# Exploring a nanobody interface with a putative restriction endonuclease

The target is a putative bacterial restriction endonuclease.

Target sequence: MSLNINNMRKPWSREETIVAFYVYCKVPFKESGKENPIIRHYAQILGRSPSALNMKVGNIGRLDPDL

Starting nanobody, numbered sequentially along the chain: QVQLQESGGGLVQAGGSLRLSCAASGTIDGIVLSGWYRQAPGKEREFVATITDSGTTRYADSVKGRFTISRDNAKNTVYLQMNSLKPEDTAVYYCAVLELIVGPVLEPYLYWGQGTQVTVSS

Co-folded model of the target and the binder:
Amino acid sequence: MSLNINNMRKPWSREETIVAFYVYCKVPFKESGKENPIIRHYAQILGRSPSALNMKVGNIGRLDPDL
Amino acid sequence: QVQLQESGGGLVQAGGSLRLSCAASGTIDGIVLSGWYRQAPGKEREFVATITDSGTTRYADSVKGRFTISRDNAKNTVYLQMNSLKPEDTAVYYCAVLELIVGPVLEPYLYWGQGTQVTVSS
């Protein structure tokens, strides 16, 4: 597993990471970004910035072997 | 289906304490986190605290060190202990529970309580 260490300043729990994985599955990569309404919605629920969730989702995408 | 009921709000002087409760009823499977959020007059609803199924907690910077989120799994109840209250903490407090059901697709369900008023006088 190779997560971007710079995004781990506030560690993500397993449960938070599962939420980010759900967001990764729902948001096409070309539509991703901190302005995406699904990203903004779940960022608010997690108490994280939209930028932080978007970066986490991007890092999950780097781990996906089917990209 | 899950129904959430908040209690414990009220009027308190600055420096005082309150304990909010959020009791869940119904069938609860697949909870990933529970949390508290608040909305002050004229402001958007904001994150206060979360607790995950495994017990990991997070807090907004404005409440860190003063508020404690906890859970009693036997009672299906989430608590927010609020100490050293300030007038700026005045808001309607909402609990929320996020389920994520693993099936053929991941299905999120977000449940909200109706809110409980907290008023902190100076």

All structures and effects on binding described here are computed, not measured.

## 1. Thr52→Pro and Arg58→Gly

In the nanobody's CDR2, Thr52 rests against target Glu15, while Arg58 touches target Arg48 and hydrogen-bonds to the backbone of Leu46 and Gly47. What do Thr52→Pro and Arg58→Gly do?

Result: A predicted loss, with no reliable binding pose. Glycine cannot replace arginine's side-chain hydrogen bonds, and proline may distort CDR2. The starting design remains the running best.

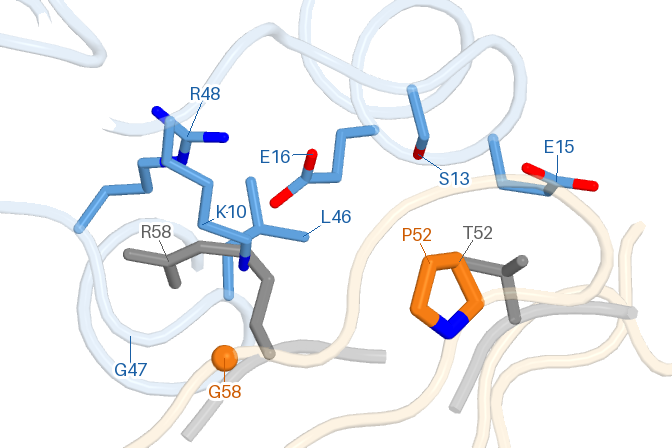
Arg58→Gly and Thr52→Pro, with old side chains gray, new ones orange, and target residues, including Glu15, Leu46, Gly47 and Arg48, blue. These views use one predicted model apiece and draw its polar contacts as dashes; only those that persist from model to model count as bonds in the text.

## 2. Leu33→Met and Leu98→Glu

Leu33 in CDR1 grazes target Ile45 and Leu46, and Leu98 in CDR3 leans on target Tyr42. How does a variant with Leu33→Met and Leu98→Glu fare?

Result: It is predicted to destabilize the complex greatly, and its placement is uncertain. A charge on a hydrophobic patch is a plausible cause, though methionine may contribute.

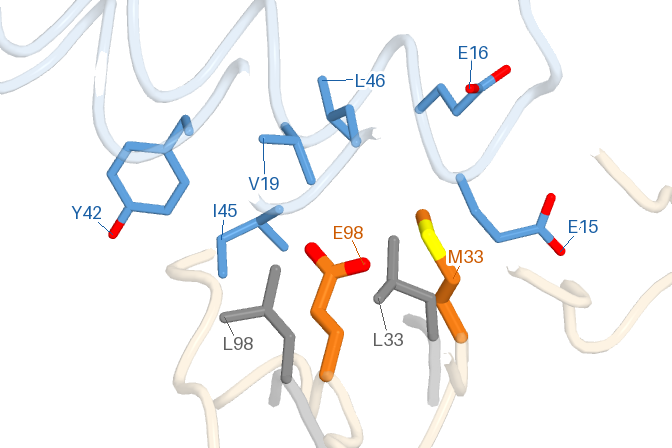
Leu33→Met and Leu98→Glu with target Val19, Tyr42, Ile45 and Leu46.

## 3. Ser54→Lys and Arg58→Tyr

Ser54 in CDR2 hydrogen-bonds to target Glu15 through both backbone and side chain, while Arg58 holds the target's Leu46–Gly47 backbone. What follows from Ser54→Lys and Arg58→Tyr?

Result: A large predicted loss, without a dependable pose. Lysine complements glutamate's charge, but the pair probably disrupts hydrogen-bond geometry at both sites.

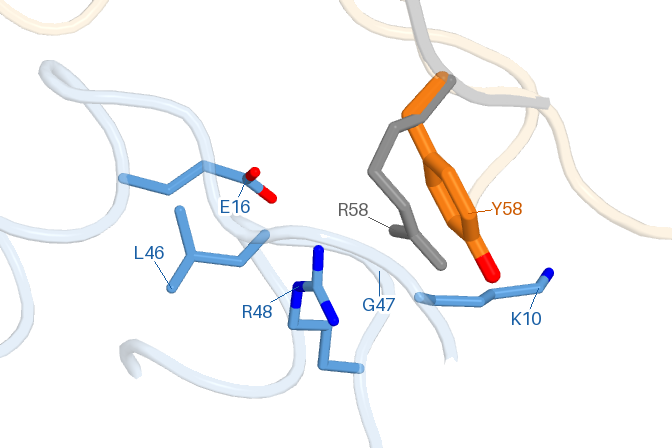
Arg58→Tyr, overlaid on the earlier design's pose, near target Leu46, Gly47 and Arg48.

## 4. Val32→Phe and Ser54→Ala

Val32 in CDR1 lies against target Glu15, the partner of nanobody Ser54. What happens with Val32→Phe and Ser54→Ala?

Result: Predicted binding falls sharply, and no clear arrangement emerges. Alanine lacks serine's hydrogen-bonding hydroxyl, and phenylalanine may crowd the glutamate.

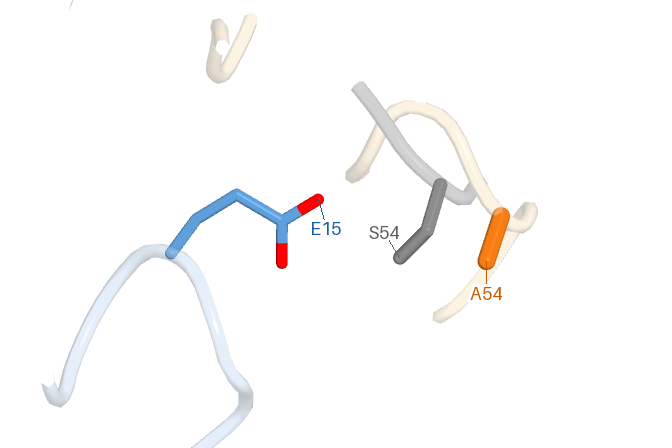
Ser54→Ala beside target Glu15.

## 5. Ser54→Thr and Leu98→Val

Ser54 bonds to target Glu15, and Leu98 contacts target Tyr42. What comes of the chemically conservative Ser54→Thr and Leu98→Val?

Result: The predicted loss is large, leaving the contacts unresolved. Threonine keeps a hydroxyl but adds a methyl that may not fit, while valine may fall short of the tyrosine.

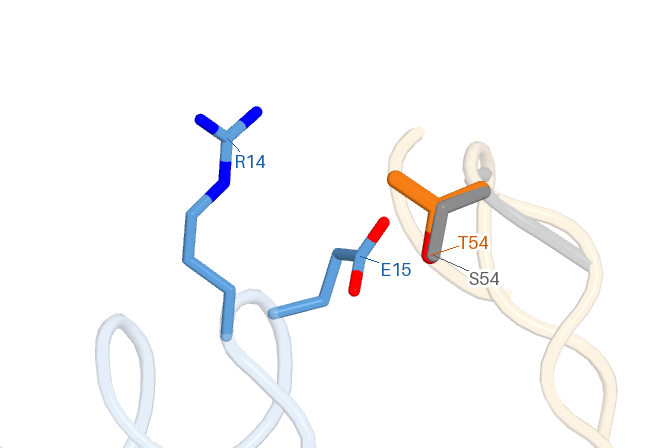
Ser54→Thr, superimposed on the earlier pose, with target Arg14 and Glu15.

## 6. Ser54→Asp and Leu106→Tyr

Leu106 in CDR3 sits against target Phe21 and Tyr22, while Ser54 engages target Glu15. How do Ser54→Asp and Leu106→Tyr affect the complex?

Result: They are predicted to destabilize it severely, with no trustworthy pose. Aspartate may repel the glutamate, and tyrosine may be too bulky for leucine's place.

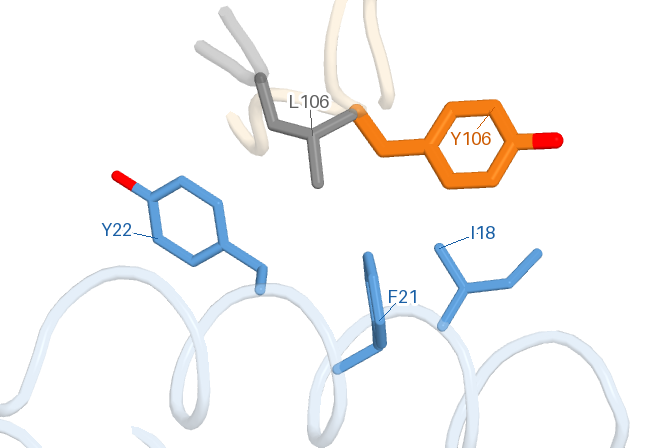
Leu106→Tyr with target Ile18, Phe21 and Tyr22.

## 7. Thr52→His and Leu106→Trp

Thr52 touches target Glu15, and Leu106 meets target Phe21 and Tyr22. What if Thr52→His and Leu106→Trp put rings at both sites?

Result: A large predicted loss, and the nanobody finds no definite position. Either ring could overfill the space available.

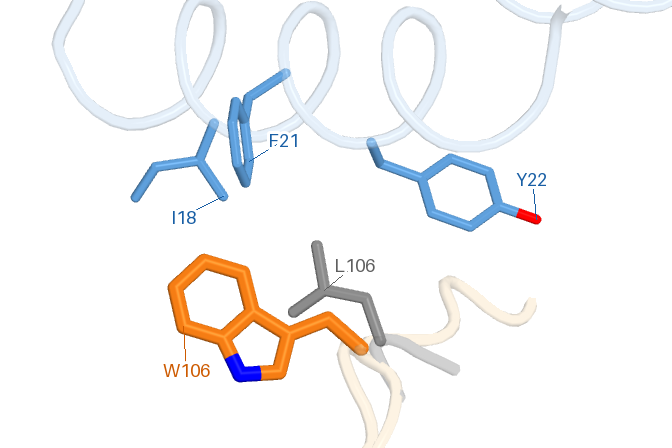
Leu106→Trp, placed on the earlier pose, beside target Ile18, Phe21 and Tyr22.

## 8. Leu33→Ile and Arg58→Lys

Leu33 brushes target Ile45 and Leu46, and Arg58 bonds to the target's Leu46–Gly47 backbone. How do Leu33→Ile and Arg58→Lys compare with the running best?

Result: A predicted loss. Ile33 touches target Glu15, and Lys58 meets target Gly47 and Arg48 without the backbone bonds. Nanobody Leu98 and Leu106 also lose their aromatic partners. Lysine may keep the repulsion from Arg48 while losing what offset it, although its effect is not isolated.

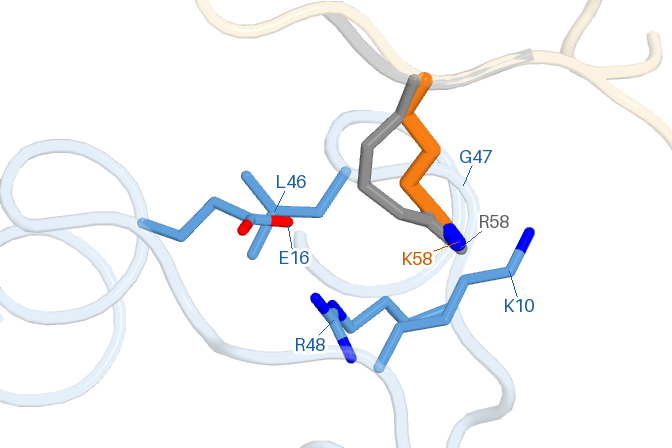
Arg58→Lys near target Leu46, Gly47 and Arg48.

## 9. Ser54→Arg and Leu110→Tyr

Ser54 hydrogen-bonds to target Glu15, and Leu110 in CDR3 rests on target Ile45. What is the effect of Ser54→Arg and Leu110→Tyr?

Result: The pair is predicted to be strongly destabilizing and yields no reliable structure of the complex. Both replacements are larger, so crowding is a possible explanation.

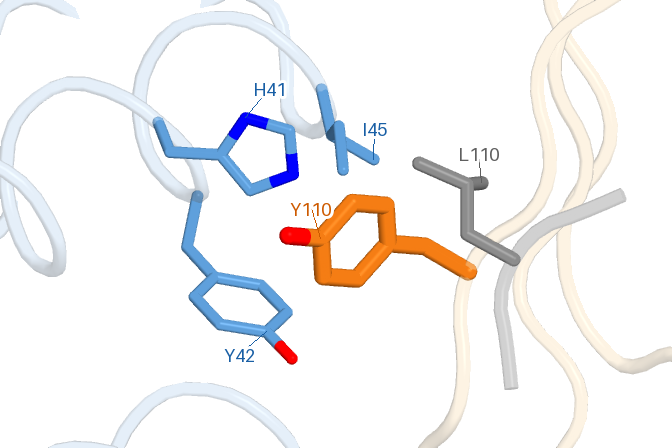
Leu110→Tyr with target His41, Tyr42 and Ile45.

## 10. Pro108→Val and Leu110→Pro

In CDR3, Pro108 contacts target Tyr22 and Leu110 contacts target Ile45. What happens when Pro108→Val and Leu110→Pro relocate the proline?

Result: A predicted gain, and both swaps enter the running best. Val108 keeps the Tyr22 contact, adding packing and a backbone hydrogen bond with target Tyr42. Pro110 only skims the surface. Nanobody Leu98 reaches target Ile45 and Glu107 bonds to target Tyr22, while framework Phe47 loses target Leu46. Together the swaps may seat the loop more snugly.

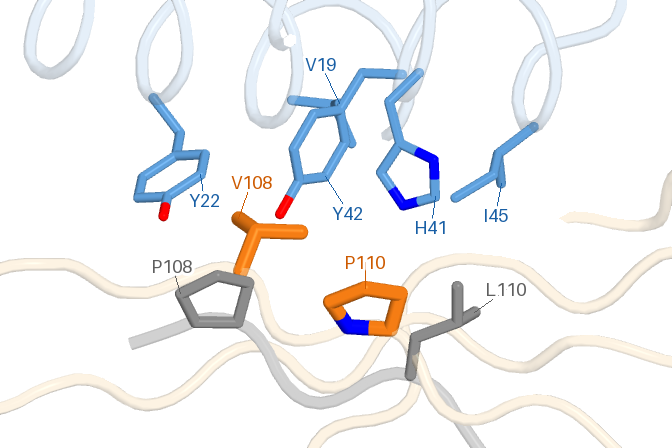
Pro108→Val and Leu110→Pro with target Tyr22, His41, Tyr42 and Ile45.

## 11. Ser54→Asp and Leu106→Gln

In the running best, Ser54 still bonds to target Glu15, and Leu106 leans on target Phe21. What do Ser54→Asp and Leu106→Gln bring?

Result: A large predicted loss. Asp54 keeps the backbone bond but loses the side-chain one and places negative charge beside Glu15. Gln106 makes only glancing contact. Repulsion and weaker hydrophobic packing probably both matter.

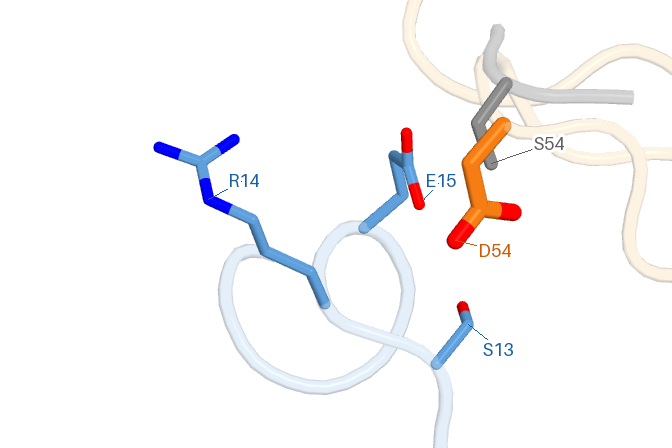
Ser54→Asp beside target Ser13, Arg14 and Glu15.

## 12. Asp53→Trp and Leu98→Tyr

Asp53 in CDR2 lies near the like-charged target Glu15, and Leu98 now touches target Val19 and Ile45. How do Asp53→Trp and Leu98→Tyr fare?

Result: They are predicted to destabilize the complex. Trp53 lies against Glu15, but Tyr98 loses Val19, and nanobody Val108 loses its bond to target Tyr42. Disturbing CDR3 may outweigh any relief from repulsion.

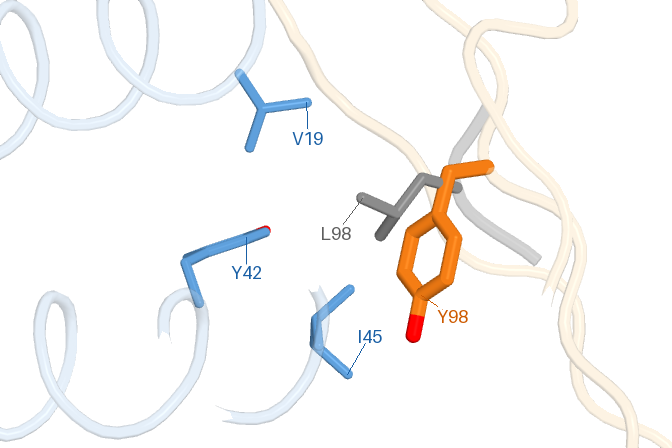
Leu98→Tyr with target Val19, Tyr42 and Ile45.

## 13. Arg58→Lys and Pro110→Leu

Arg58 bonds to the target's Leu46–Gly47 backbone, while Pro110 grazes target His41, Tyr42 and Ile45. What if Arg58→Lys accompanies the reversion Pro110→Leu?

Result: Predicted binding drops steeply, with no settled pose. Lysine may again miss the backbone bonds, and leucine may undo a useful loop shape.

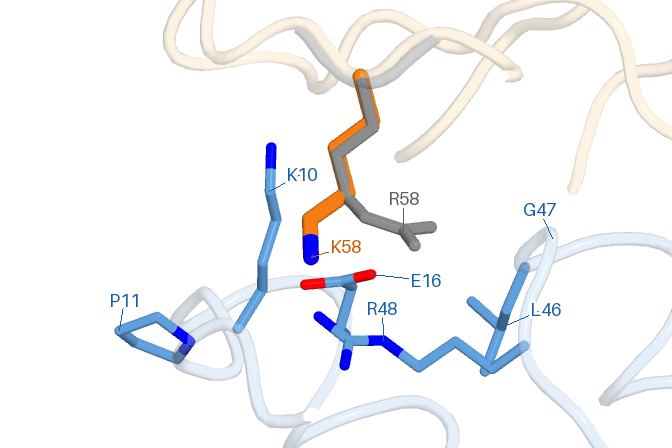
Arg58→Lys, overlaid on the earlier pose, with target Glu16, Leu46, Gly47 and Arg48.

## 14. Ile101→Val and Glu107→Ile

In CDR3, Ile101 has no consistent target contact, whereas Glu107 hydrogen-bonds to target Tyr22 and forms a salt bridge with target Lys26. What follows from Ile101→Val and Glu107→Ile?

Result: This variant is predicted to stabilize the complex and becomes the running best. Ile107 nestles against Tyr22, and Val101 still lacks a steady partner. Nanobody Val108 gains target Val19, while Leu106 loses target Phe21. Covering the tyrosine ring may be worth more than polar bonds that compete with water, though Val101 could help indirectly.

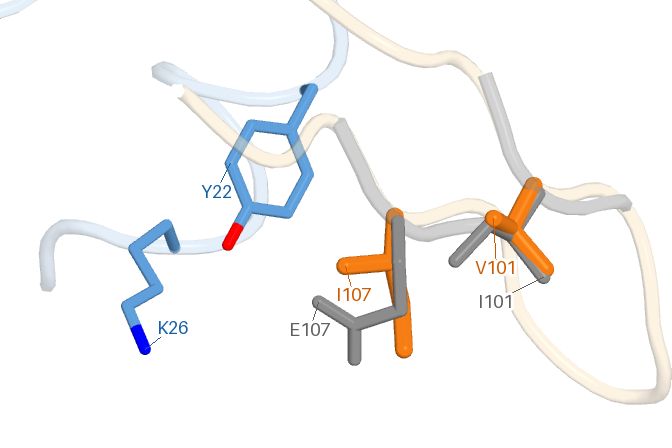
Glu107→Ile and Ile101→Val with target Tyr22 and Lys26.

## 15. Thr50→Ala and Val108→Thr

Thr50 in CDR2 lightly touches target Ile45 and Leu46, and Val108 sits among target Val19, Tyr22 and Tyr42. What do Thr50→Ala and Val108→Thr change?

Result: There is a large predicted loss and no dependable placement. Threonine resembles valine in shape, but its hydroxyl may suit this hydrophobic site poorly. Alanine could also leave a gap.

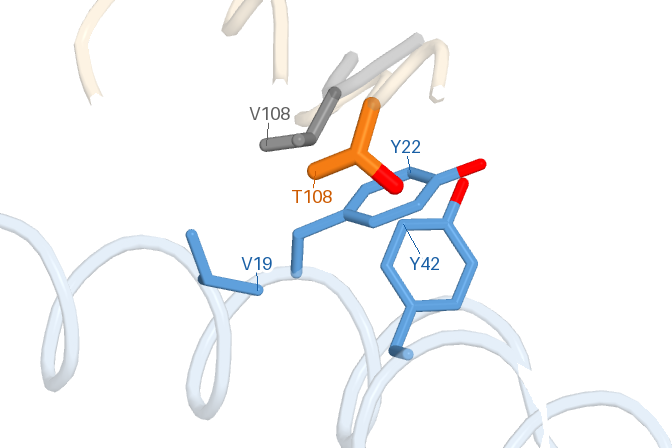
Val108→Thr, superimposed on the earlier pose, among target Val19, Tyr22 and Tyr42.

## 16. Ile107→Leu and Val108→Pro

Ile107 contacts target Tyr22, while Val108 touches target Val19, Tyr22 and Tyr42 and bonds to the last through its backbone. How does the complex respond to Ile107→Leu and Val108→Pro?

Result: It is predicted to be greatly destabilized. Both positions keep their contacts, so these do not explain the loss. Despite new contacts elsewhere, nanobody Leu98 loses target Val19 and Tyr42, and Leu106 loses target Tyr22, suggesting an unfavorable loop shift.

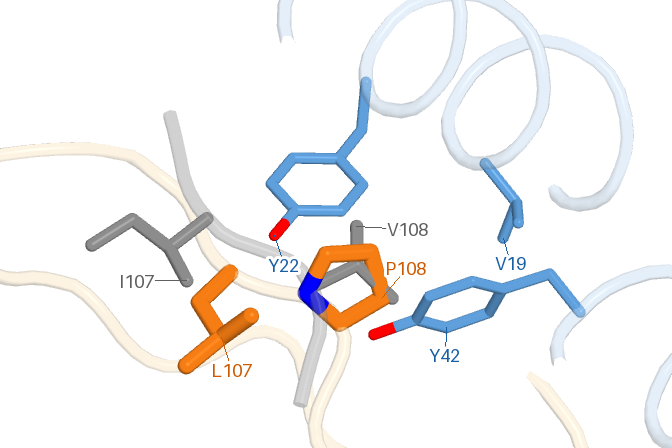
Val108→Pro and Ile107→Leu with target Val19, Tyr22 and Tyr42.

## 17. Leu33→Ala and Ile107→Tyr

Leu33 skims target Glu16, Ile45 and Leu46, and Ile107 rests on target Tyr22. What comes of Leu33→Ala and Ile107→Tyr?

Result: A large predicted loss, with the binding geometry uncertain. Alanine may remove support for CDR1, or the new tyrosine may crowd Tyr22.

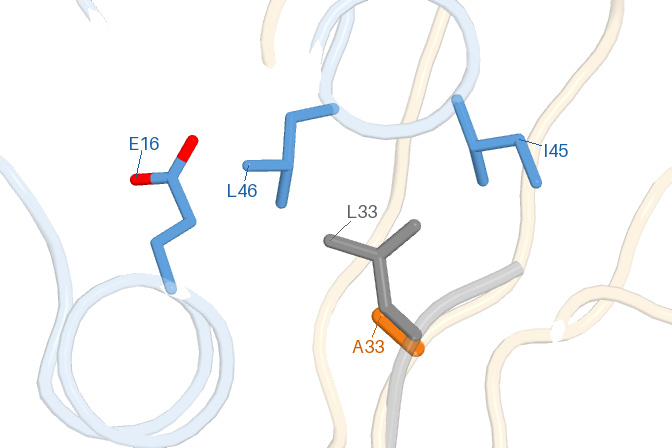
Leu33→Ala, placed on the earlier pose, near target Glu16, Ile45 and Leu46.

## 18. Leu33→His and Thr50→Phe

Nanobody Leu33 and Thr50 both brush target Ile45 and Leu46. What happens with Leu33→His and Thr50→Phe?

Result: The swaps are predicted to destabilize the complex severely, and no convincing pose emerges. Light contact need not mean spare room, and the rings may not fit.

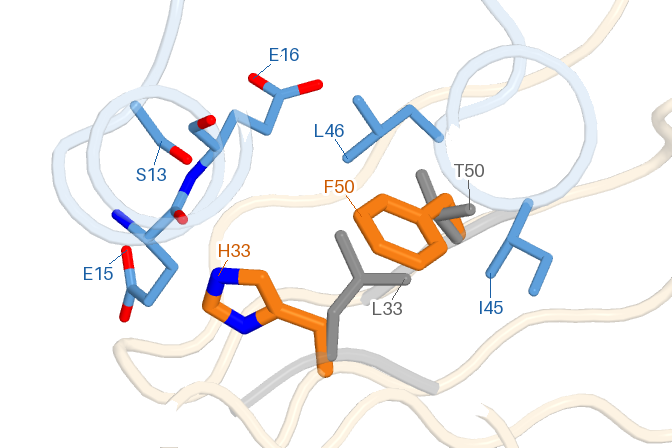
Leu33→His and Thr50→Phe, overlaid on the earlier pose, with target Glu15, Glu16, Ile45 and Leu46.

## The overall best and what the predictions favor

Variant 14 is the overall best, carrying Ile101→Val, Glu107→Ile, Pro108→Val and Leu110→Pro, all in CDR3, for a large predicted gain over the start.

Final nanobody: QVQLQESGGGLVQAGGSLRLSCAASGTIDGIVLSGWYRQAPGKEREFVATITDSGTTRYADSVKGRFTISRDNAKNTVYLQMNSLKPEDTAVYYCAVLELVVGPVLIVYPYWGQGTQVTVSS

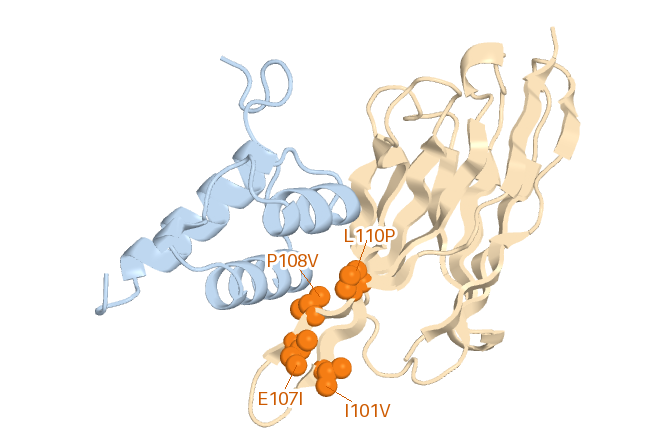
The whole final complex, with the target pale blue, the nanobody pale orange and side chains that differ from the start as orange spheres.

The predictions favor aliphatic CDR3 side chains against the target's helical surface of Ile18, Val19, Tyr22, Tyr42 and Ile45. Nanobody Leu98, Leu100, Leu106, Ile107 and Val108 cover it, with Pro110 touching target His41 and Tyr42 and perhaps shaping the loop. Framework Tyr37 and Trp112 add aromatic packing on target Ile45.

In the polar region, they favor a small hydrogen-bond donor, Ser54, at target Glu15, flanked by the nanobody's compact Val32 and Thr52. They also favor Arg58, which bonds to the target's Leu46–Gly47 backbone and, in the final design, forms a salt bridge with target Glu16.

Because the swaps come in pairs, single-position preferences remain inferences. On that basis, the predictions argue against replacing nanobody Leu33, Ser54 or Arg58, putting polar groups at 98, 106 or 108, or introducing bulky rings at the interface.